Tuning a nanobody against a Leptonema lipoprotein

The target was a putative lipoprotein from Leptonema, possibly a single domain of it: MARILVLAILTLLFTACHDPVEQKCLKICDKVVQCAASDQGAELQTRVRISCMDGCTIHQADILECYNENMECETLGKCMFNAIMSQY

The starting binder was a 126-residue nanobody (VHH): QVQLVESGGGLVQAGGSLRLSCAASGRTAFINQIGWFRQAPGKEREIVGAINIGSGSTYYADSVRGRVTISRDYAQNTVYLQMNSLKPEDTAVYYCAALVFFVRPLDLRPSEFYYWGQGTQVTVSS

Predicted starting complex, target first:
């Protein structure tokens, strides 16, 4: 009983400690794929998503200065470009 | 989606110059880089050069270094390839291509580019 309850609590605590950076980046990058690659096959869409996640998890603070979830695709593109791509 | 249209190809004598244009339209805000490629008959498509849209940094293949310049016009979403001192070996179909949303450019291989123009023929006569 007590060991099973402790394991259940630890499991709940582990799942409740999601990485909020990753969760926000997942949503942002879903939209990036829809805007940038929706006319491409699944292989290329996956590559865009992976590249977006890599950049977003590193540069999220800069992205969040311009990002909102209601952005149009063109504005999202400028936001992502300024936050991530212009630093190369 | 992104559309790319090349123009400016043609017949030119060896030692001459030619400027190619790549006009981009559609969702151009997601373009990270524009690359110029060429394909001669019976050969694989090879990179000529590329420009990073954000930084303006350029890359040129060794076979054309010193003879080509890539530039852009932000207002018209157009990238140019200026080619000088043309040789018969430069005869090929030239393509522009767009790398869409790429945060760590590792290679400039054709497989890394999502959108391609239809190509423009360049023929350099002796």
């Amino acid at each position: 009983m007590a060991r099973i309850l402790v394991l259940a609590i630890l499991t709940l605590l582990f799942t409740a400690c999601h990485d909020p950076v990753e969760q926000k980046c997942l949503k942002i990058c879903d939209k990036v794929v829809q805007c940038a690659a929706s006319d491409q096959g699944a292989e290329l869409q996956t590559r865009v998503r992976i590249s977006c996640m890599d950049g977003c998890t590193i540069h999220q603070a800069d992205i969040l200065e311009c990002y909102n979830e209601n952005m149009e695709c063109e504005t999202l593109g400028k936001c992502m470009f300024n936050a991530i791509m212009s630093q190369y | 989606q992104v559309q790319l249209v090349e123009s400016g190809g043609g017949l030119v004598q060896a030692g001459g110059s030619l400027r190619l244009s790549c006009a981009a339209s559609g969702r151009t805000a997601f373009i990270n880089q524009i690359g110029w490629f060429r394909q001669a008959p019976g050969k694989e498509r090879e990179i000529v050069g590329a420009i990073n849209i954000g930084s303006g940094s350029t890359y040129y293949a060794d076979s054309v270094r010193g003879r080509v310049t890539i530039s852009r016009d932000y207002a018209q979403n157009t990238v140019y390839l200026q080619m000088n001192s043309l040789k018969p070996e430069d005869t090929a179909v030239y393509y522009c291509a767009a790398l869409v949303f790429f945060v760590r450019p590792l290679d400039l291989r054709p497989s890394e580019f999502y959108y391609w123009g239809q190509g423009t023929q360049v023929t350099v006569s002796s």

The site was mostly helical, spanning target residues Val32 to Cys52 and Cys73 to Tyr88, with loops at Ser38 to Gln40 and at the chain's end. The nanobody met it mainly through CDR1 and CDR3. Numbering runs sequentially along each chain and follows no antibody scheme. All structures and binding effects described here were computed, and none was measured. Each step made one replacement in the parent sequence, the best design up to that point.

The first step was Tyr115→Trp in CDR3. The tyrosine hydrogen-bonded to target Asp39 and the backbone of Ala36, and lay against Asp39 and Gln40. The variant scored below the parent sequence. It had no reliable pose, but tryptophan is bulkier and lacks the hydroxyl, so it probably could not reproduce those bonds.

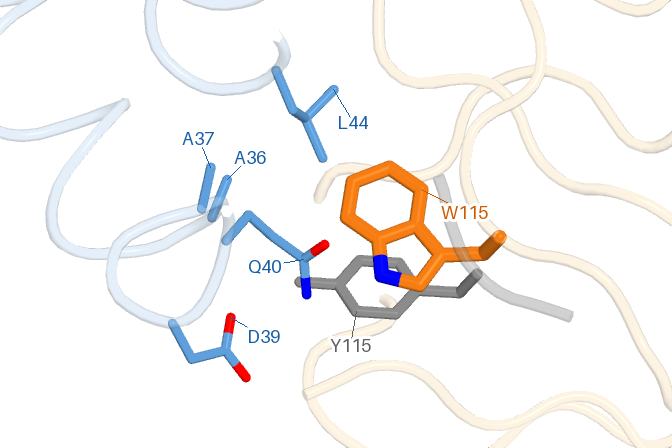
Tyr115→Trp near target Ala36, Asp39 and Gln40, with the old side chain gray, the new one orange and target residues blue. Only one of the repeated predictions is pictured each time, with dashes for its possible hydrogen bonds; the text counts only contacts that most of the models share.

Phe30→Met changed a CDR1 ring that nestled among target Val32, Cys35, Ala36, Leu76 and Gly77. Predicted affinity decreased, and the model could not place the binder with confidence. A flexible methionine may fill this hydrophobic patch less well than a broad, rigid ring.

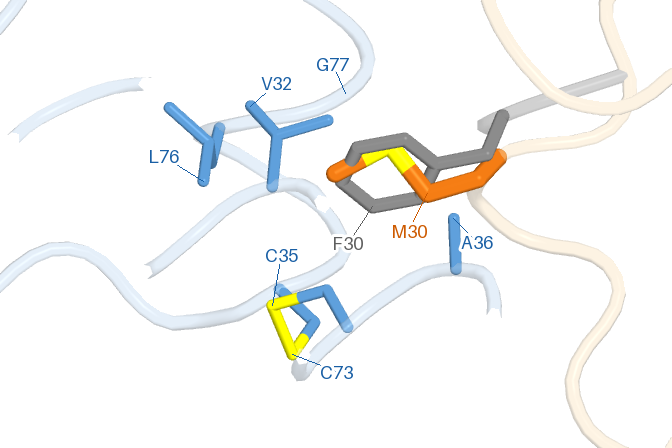
Phe30→Met among target Val32, Cys35, Ala36, Leu76 and Gly77.

Arg104→Pro replaced a CDR3 residue that only grazed target Tyr88. The result was about level with the parent sequence, which was retained. Proline made no lasting contact, suggesting that the arginine had contributed little.

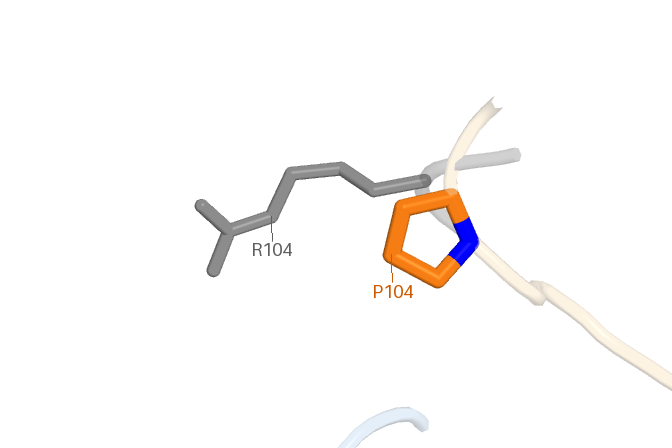
Arg104→Pro, with the old binder overlaid on the new pose and no target residue close enough to draw.

In CDR2, Ser55→Gly removed a side chain at the fringe of target Tyr88. Predicted affinity was essentially unchanged. The glycine formed a hydrogen bond with Tyr88, main chain to main chain, but this brought no evident advantage and serine stayed.

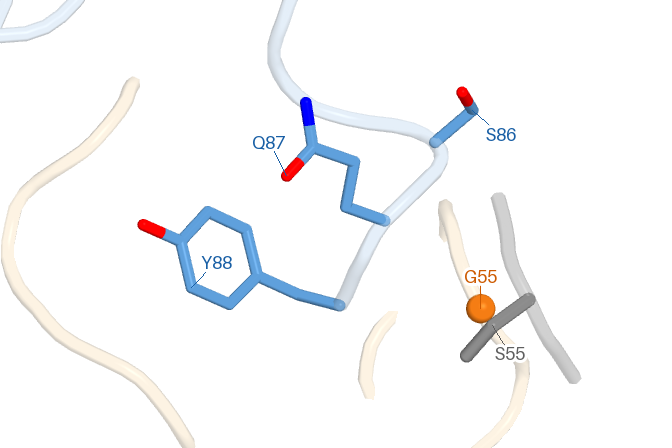
Ser55→Gly beside target Ser86, Gln87 and Tyr88.

Next door, Gly54→Asn added a side chain where the binder had just brushed target Phe81. It scored about the same as the parent sequence. Asn54 rested on Phe81 and Met85, and binder Phe101 also reached Phe81, while binder Ile53 lost its hold there. These changes may have cancelled out.

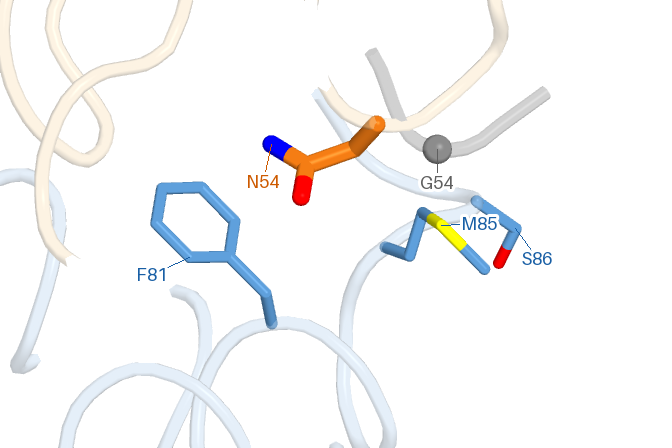
Gly54→Asn near target Phe81, Met85 and Ser86.

Thr28→His altered a CDR1 residue in faint contact with target Glu74. It was predicted to make little difference to binding. Histidine found no stable partner, as might be expected at the edge of an interface.

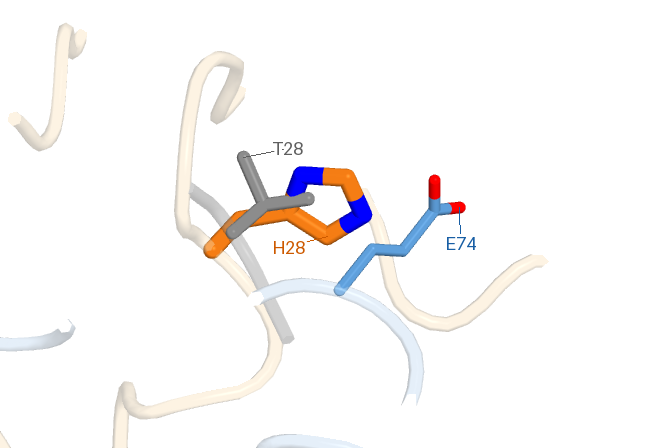
Thr28→His near target Glu74.

Gly54→Ser put a smaller polar group on the glycine beside target Phe81. Predicted affinity held roughly steady, so glycine remained. The serine only skimmed Met85, and a new contact between binder Phe102 and target Ser51 brought no clear benefit.

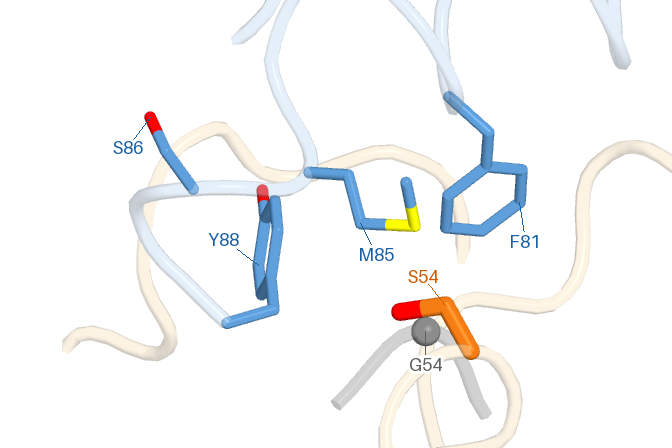
Gly54→Ser near target Phe81, Met85, Ser86 and Tyr88.

Arg27→Phe replaced a CDR1 arginine that hydrogen-bonded to the backbone of target Gln34 and Cys35 and leaned on Cys35 and Cys73. The variant scored far below the parent sequence and yielded no trustworthy pose. Arginine can donate hydrogen bonds to carbonyls exposed near the end of a helix, and a phenyl ring cannot, which was a likely cause.

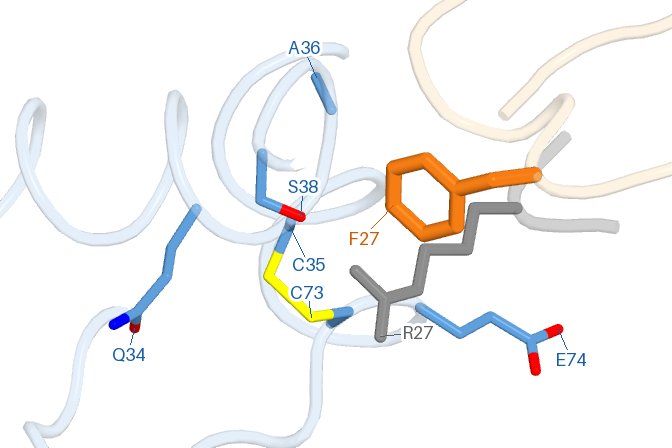
Arg27→Phe near target Gln34, Cys35 and Cys73.

Arg27→Asp reversed the charge facing the same target backbone. This was predicted to impair binding, and the pose was again uncertain. Aspartate is short and, like phenylalanine, offers no side-chain donor, so both results suggested a need for arginine's reach and hydrogen bonding.

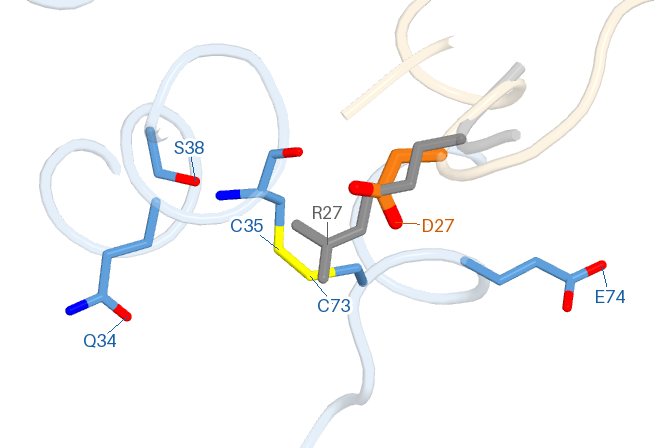
Arg27→Asp near target Gln34, Cys35, Cys73 and Glu74.

Phe102→Ile exchanged a CDR3 ring that made only glancing contact with target Ser51 and Met85. Predicted affinity increased greatly, and the variant became the parent sequence. Ile102 settled against target Arg47, while binder Val103 gained a backbone hydrogen bond to Ser51 and packing on Tyr88. The compact, branched side chain probably let the loop sit closer to the helix, enough to outweigh binder Arg104 approaching the like-charged Arg47.

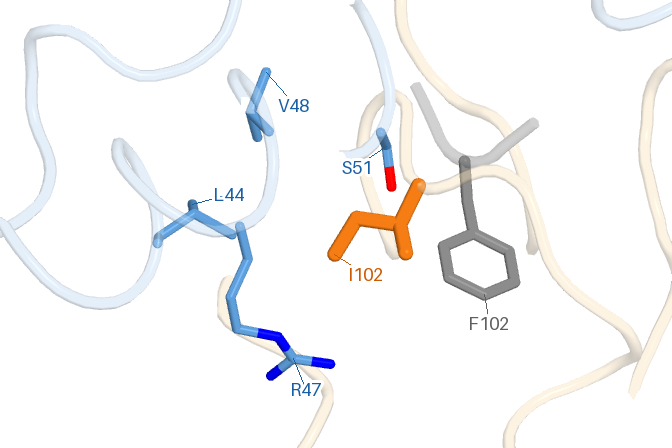
Phe102→Ile beside target Leu44, Arg47, Val48 and Ser51.

Val103→Ile lengthened the neighboring residue, which now touched target Ser51, Met85 and Tyr88. It scored above the parent sequence and was carried forward. Ile103 kept the backbone bond to Ser51 and the packing on Met85 and Tyr88. Elsewhere, binder Ile102 reached target Val48, binder Tyr114 met Glu43 and binder Tyr115 met Leu44. The extra carbon seemed to improve the fit of CDR3 as a whole.

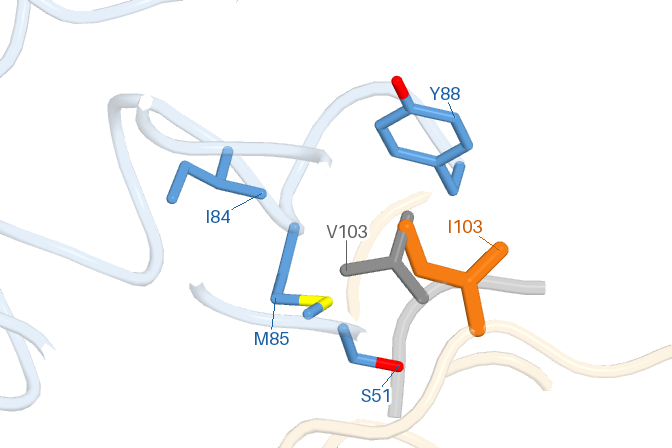
Val103→Ile near target Ser51, Ile84, Met85 and Tyr88.

Pro105→Asp changed a CDR3 residue with no persistent target contact. Predicted affinity decreased. Aspartate found no partner either, and binder Tyr115 slipped off target Leu44. Direct contacts at position 105 did not explain the result, though proline may have been holding the loop in shape.

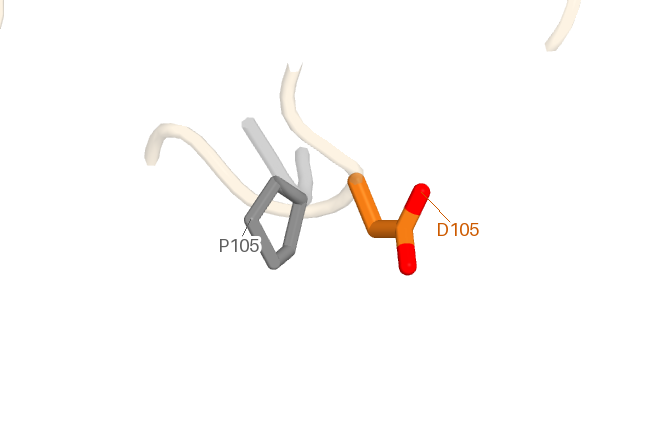
Pro105→Asp, with no target residue near enough to be shown.

Asn52→Arg placed a longer side chain in CDR2, where asparagine had scarcely reached target Tyr88. The replacement was predicted to improve binding and joined the parent sequence. Arg52 and binder Ser55 both packed against Tyr88, although binder Phe101 lost contact with Val48. Arginine's long chain and flat, charged tip suit an aromatic ring, which plausibly explained the gain.

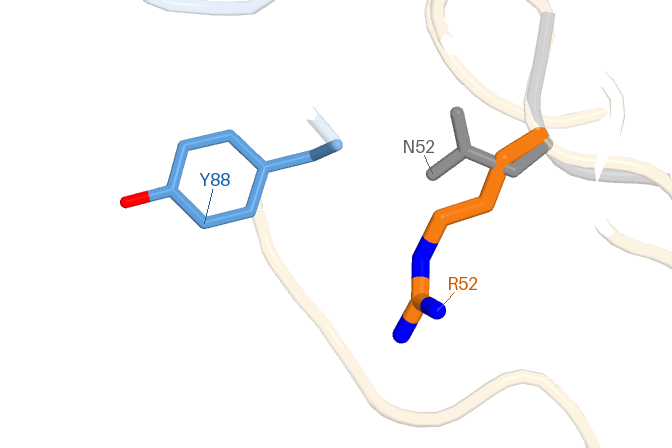
Asn52→Arg beside target Tyr88.

Phe30→Val shrank the CDR1 residue seated against target Val32, Cys35, Ala36, Cys73, Leu76 and Gly77. Predicted affinity decreased sharply, and no dependable pose emerged. Together with the methionine result, this suggested that the patch needed the size and shape of the ring as well as its hydrophobicity.

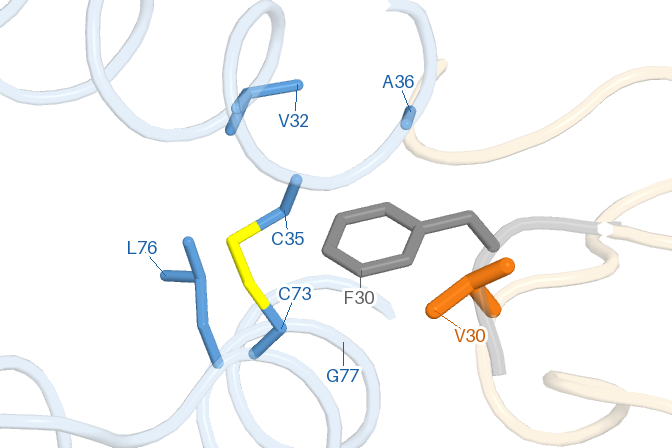
Phe30→Val among target Val32, Cys35, Ala36, Cys73, Leu76 and Gly77.

Tyr114→Phe removed the hydroxyl from a CDR3 residue that hydrogen-bonded to target Glu43 and rested on Leu44. It scored below the parent sequence. Phe114 packed against Gln40, Leu44 and Val48 and made a backbone hydrogen bond to Gln40, but the Glu43 bond was gone. Binder Gln1 also left target Ala36, and binder Tyr115 left Leu44. The added packing apparently could not make up for the polar anchor.

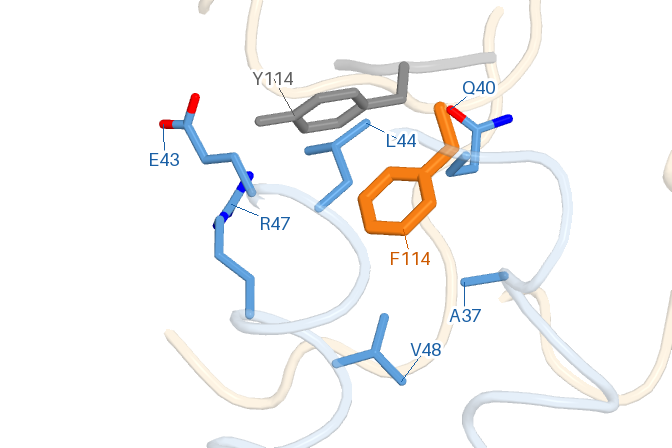
Tyr114→Phe near target Gln40, Glu43, Leu44 and Val48.

Tyr114→Gly took away the whole side chain facing target Glu43 and Leu44. This was predicted to impair binding. Glycine made only the backbone bond to Gln40, while binder Tyr115 lost Leu44 and binder Ser55 lost its packing on Tyr88. Both replacements at 114 gave up the Glu43 bond, making it the likeliest common cause.

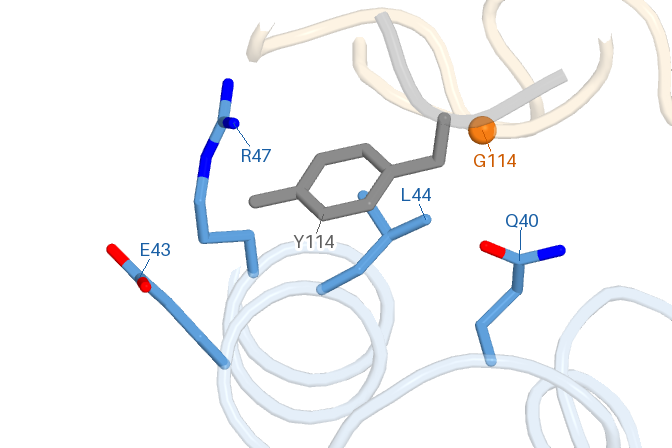
Tyr114→Gly near target Gln40, Glu43, Leu44 and Arg47.

Asn32→Met made a CDR1 residue lying against target Met85 more hydrophobic. The variant scored below the parent sequence. Met32 still touched Met85, but binder Phe101 traded target Ile84 for Val48, binder Gln1 lost Ala36, and binder Ser55 no longer packed on Tyr88. The longer side chain may have nudged its neighbors out of place without adding a contact of its own.

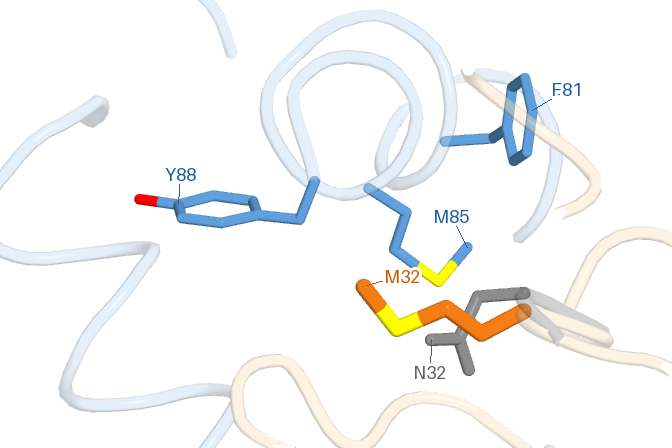
Asn32→Met near target Phe81, Met85 and Tyr88.

Gly54→Gln introduced a long polar side chain where glycine lightly touched target Phe81, Met85, Ser86 and Tyr88. Predicted affinity decreased steeply. Gln54 pressed against Phe81 and Ser86, and binder Asn32 shifted from Met85 to Phe81. Binder Ala29 and Phe101 gained contacts, but binder Ile53 and Ser55 lost their packing on Phe81 and Tyr88. Since serine and asparagine had been tolerated, albeit in an earlier parent sequence, glutamine was probably too long for the space.

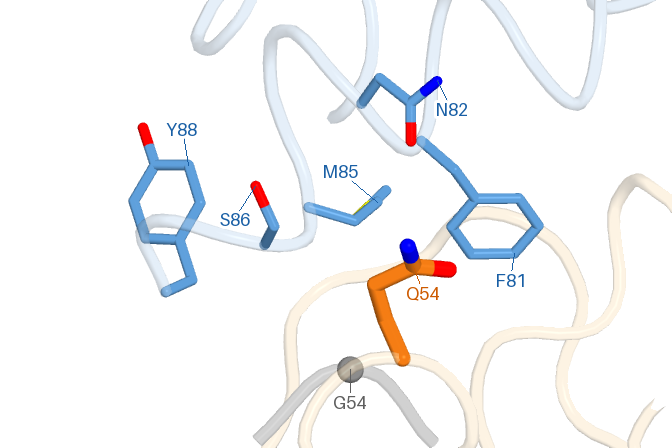
Gly54→Gln near target Phe81, Met85, Ser86 and Tyr88.

The best design carried Phe102→Ile + Val103→Ile + Asn52→Arg. It scored far above the starting nanobody, and its interface was predicted with confidence.

Its sequence was: QVQLVESGGGLVQAGGSLRLSCAASGRTAFINQIGWFRQAPGKEREIVGAIRIGSGSTYYADSVRGRVTISRDYAQNTVYLQMNSLKPEDTAVYYCAALVFIIRPLDLRPSEFYYWGQGTQVTVSS

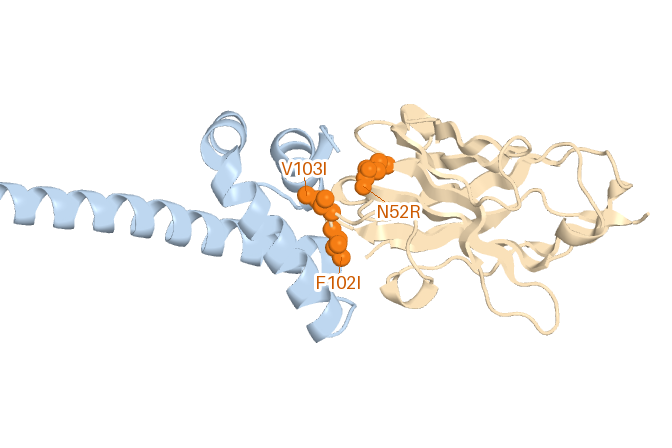
The final complex, with the target pale blue, the binder pale orange and the side chains that differ from the start as orange spheres.

Against this target, the predictions favored an aromatic ring at binder position 30, filling the patch around target Val32, Ala36 and Leu76, and an arginine at 27 bonding to the backbone at Cys35. They favored tyrosines at 114 and 115, able both to pack and to hydrogen-bond with target Glu43 and Asp39. Branched aliphatic residues suited the middle of CDR3, with Ile102 on target Arg47 and Val48 and Ile103 on Met85 and Tyr88, while Arg52 covered Tyr88 from CDR2. Binder Phe101 and Ile53 supplied further hydrophobic contacts, though neither was varied.

The predictions disfavored giving up the ring at 30 or the hydrogen bonds at 27, 114 and 115. They also went against phenylalanine at 102, methionine at 32, glutamine at 54 and aspartate in place of Pro105. The replacements tried at 28, 55 and 104 mattered little, and extra contacts seemed to help only when the existing anchors stayed in place.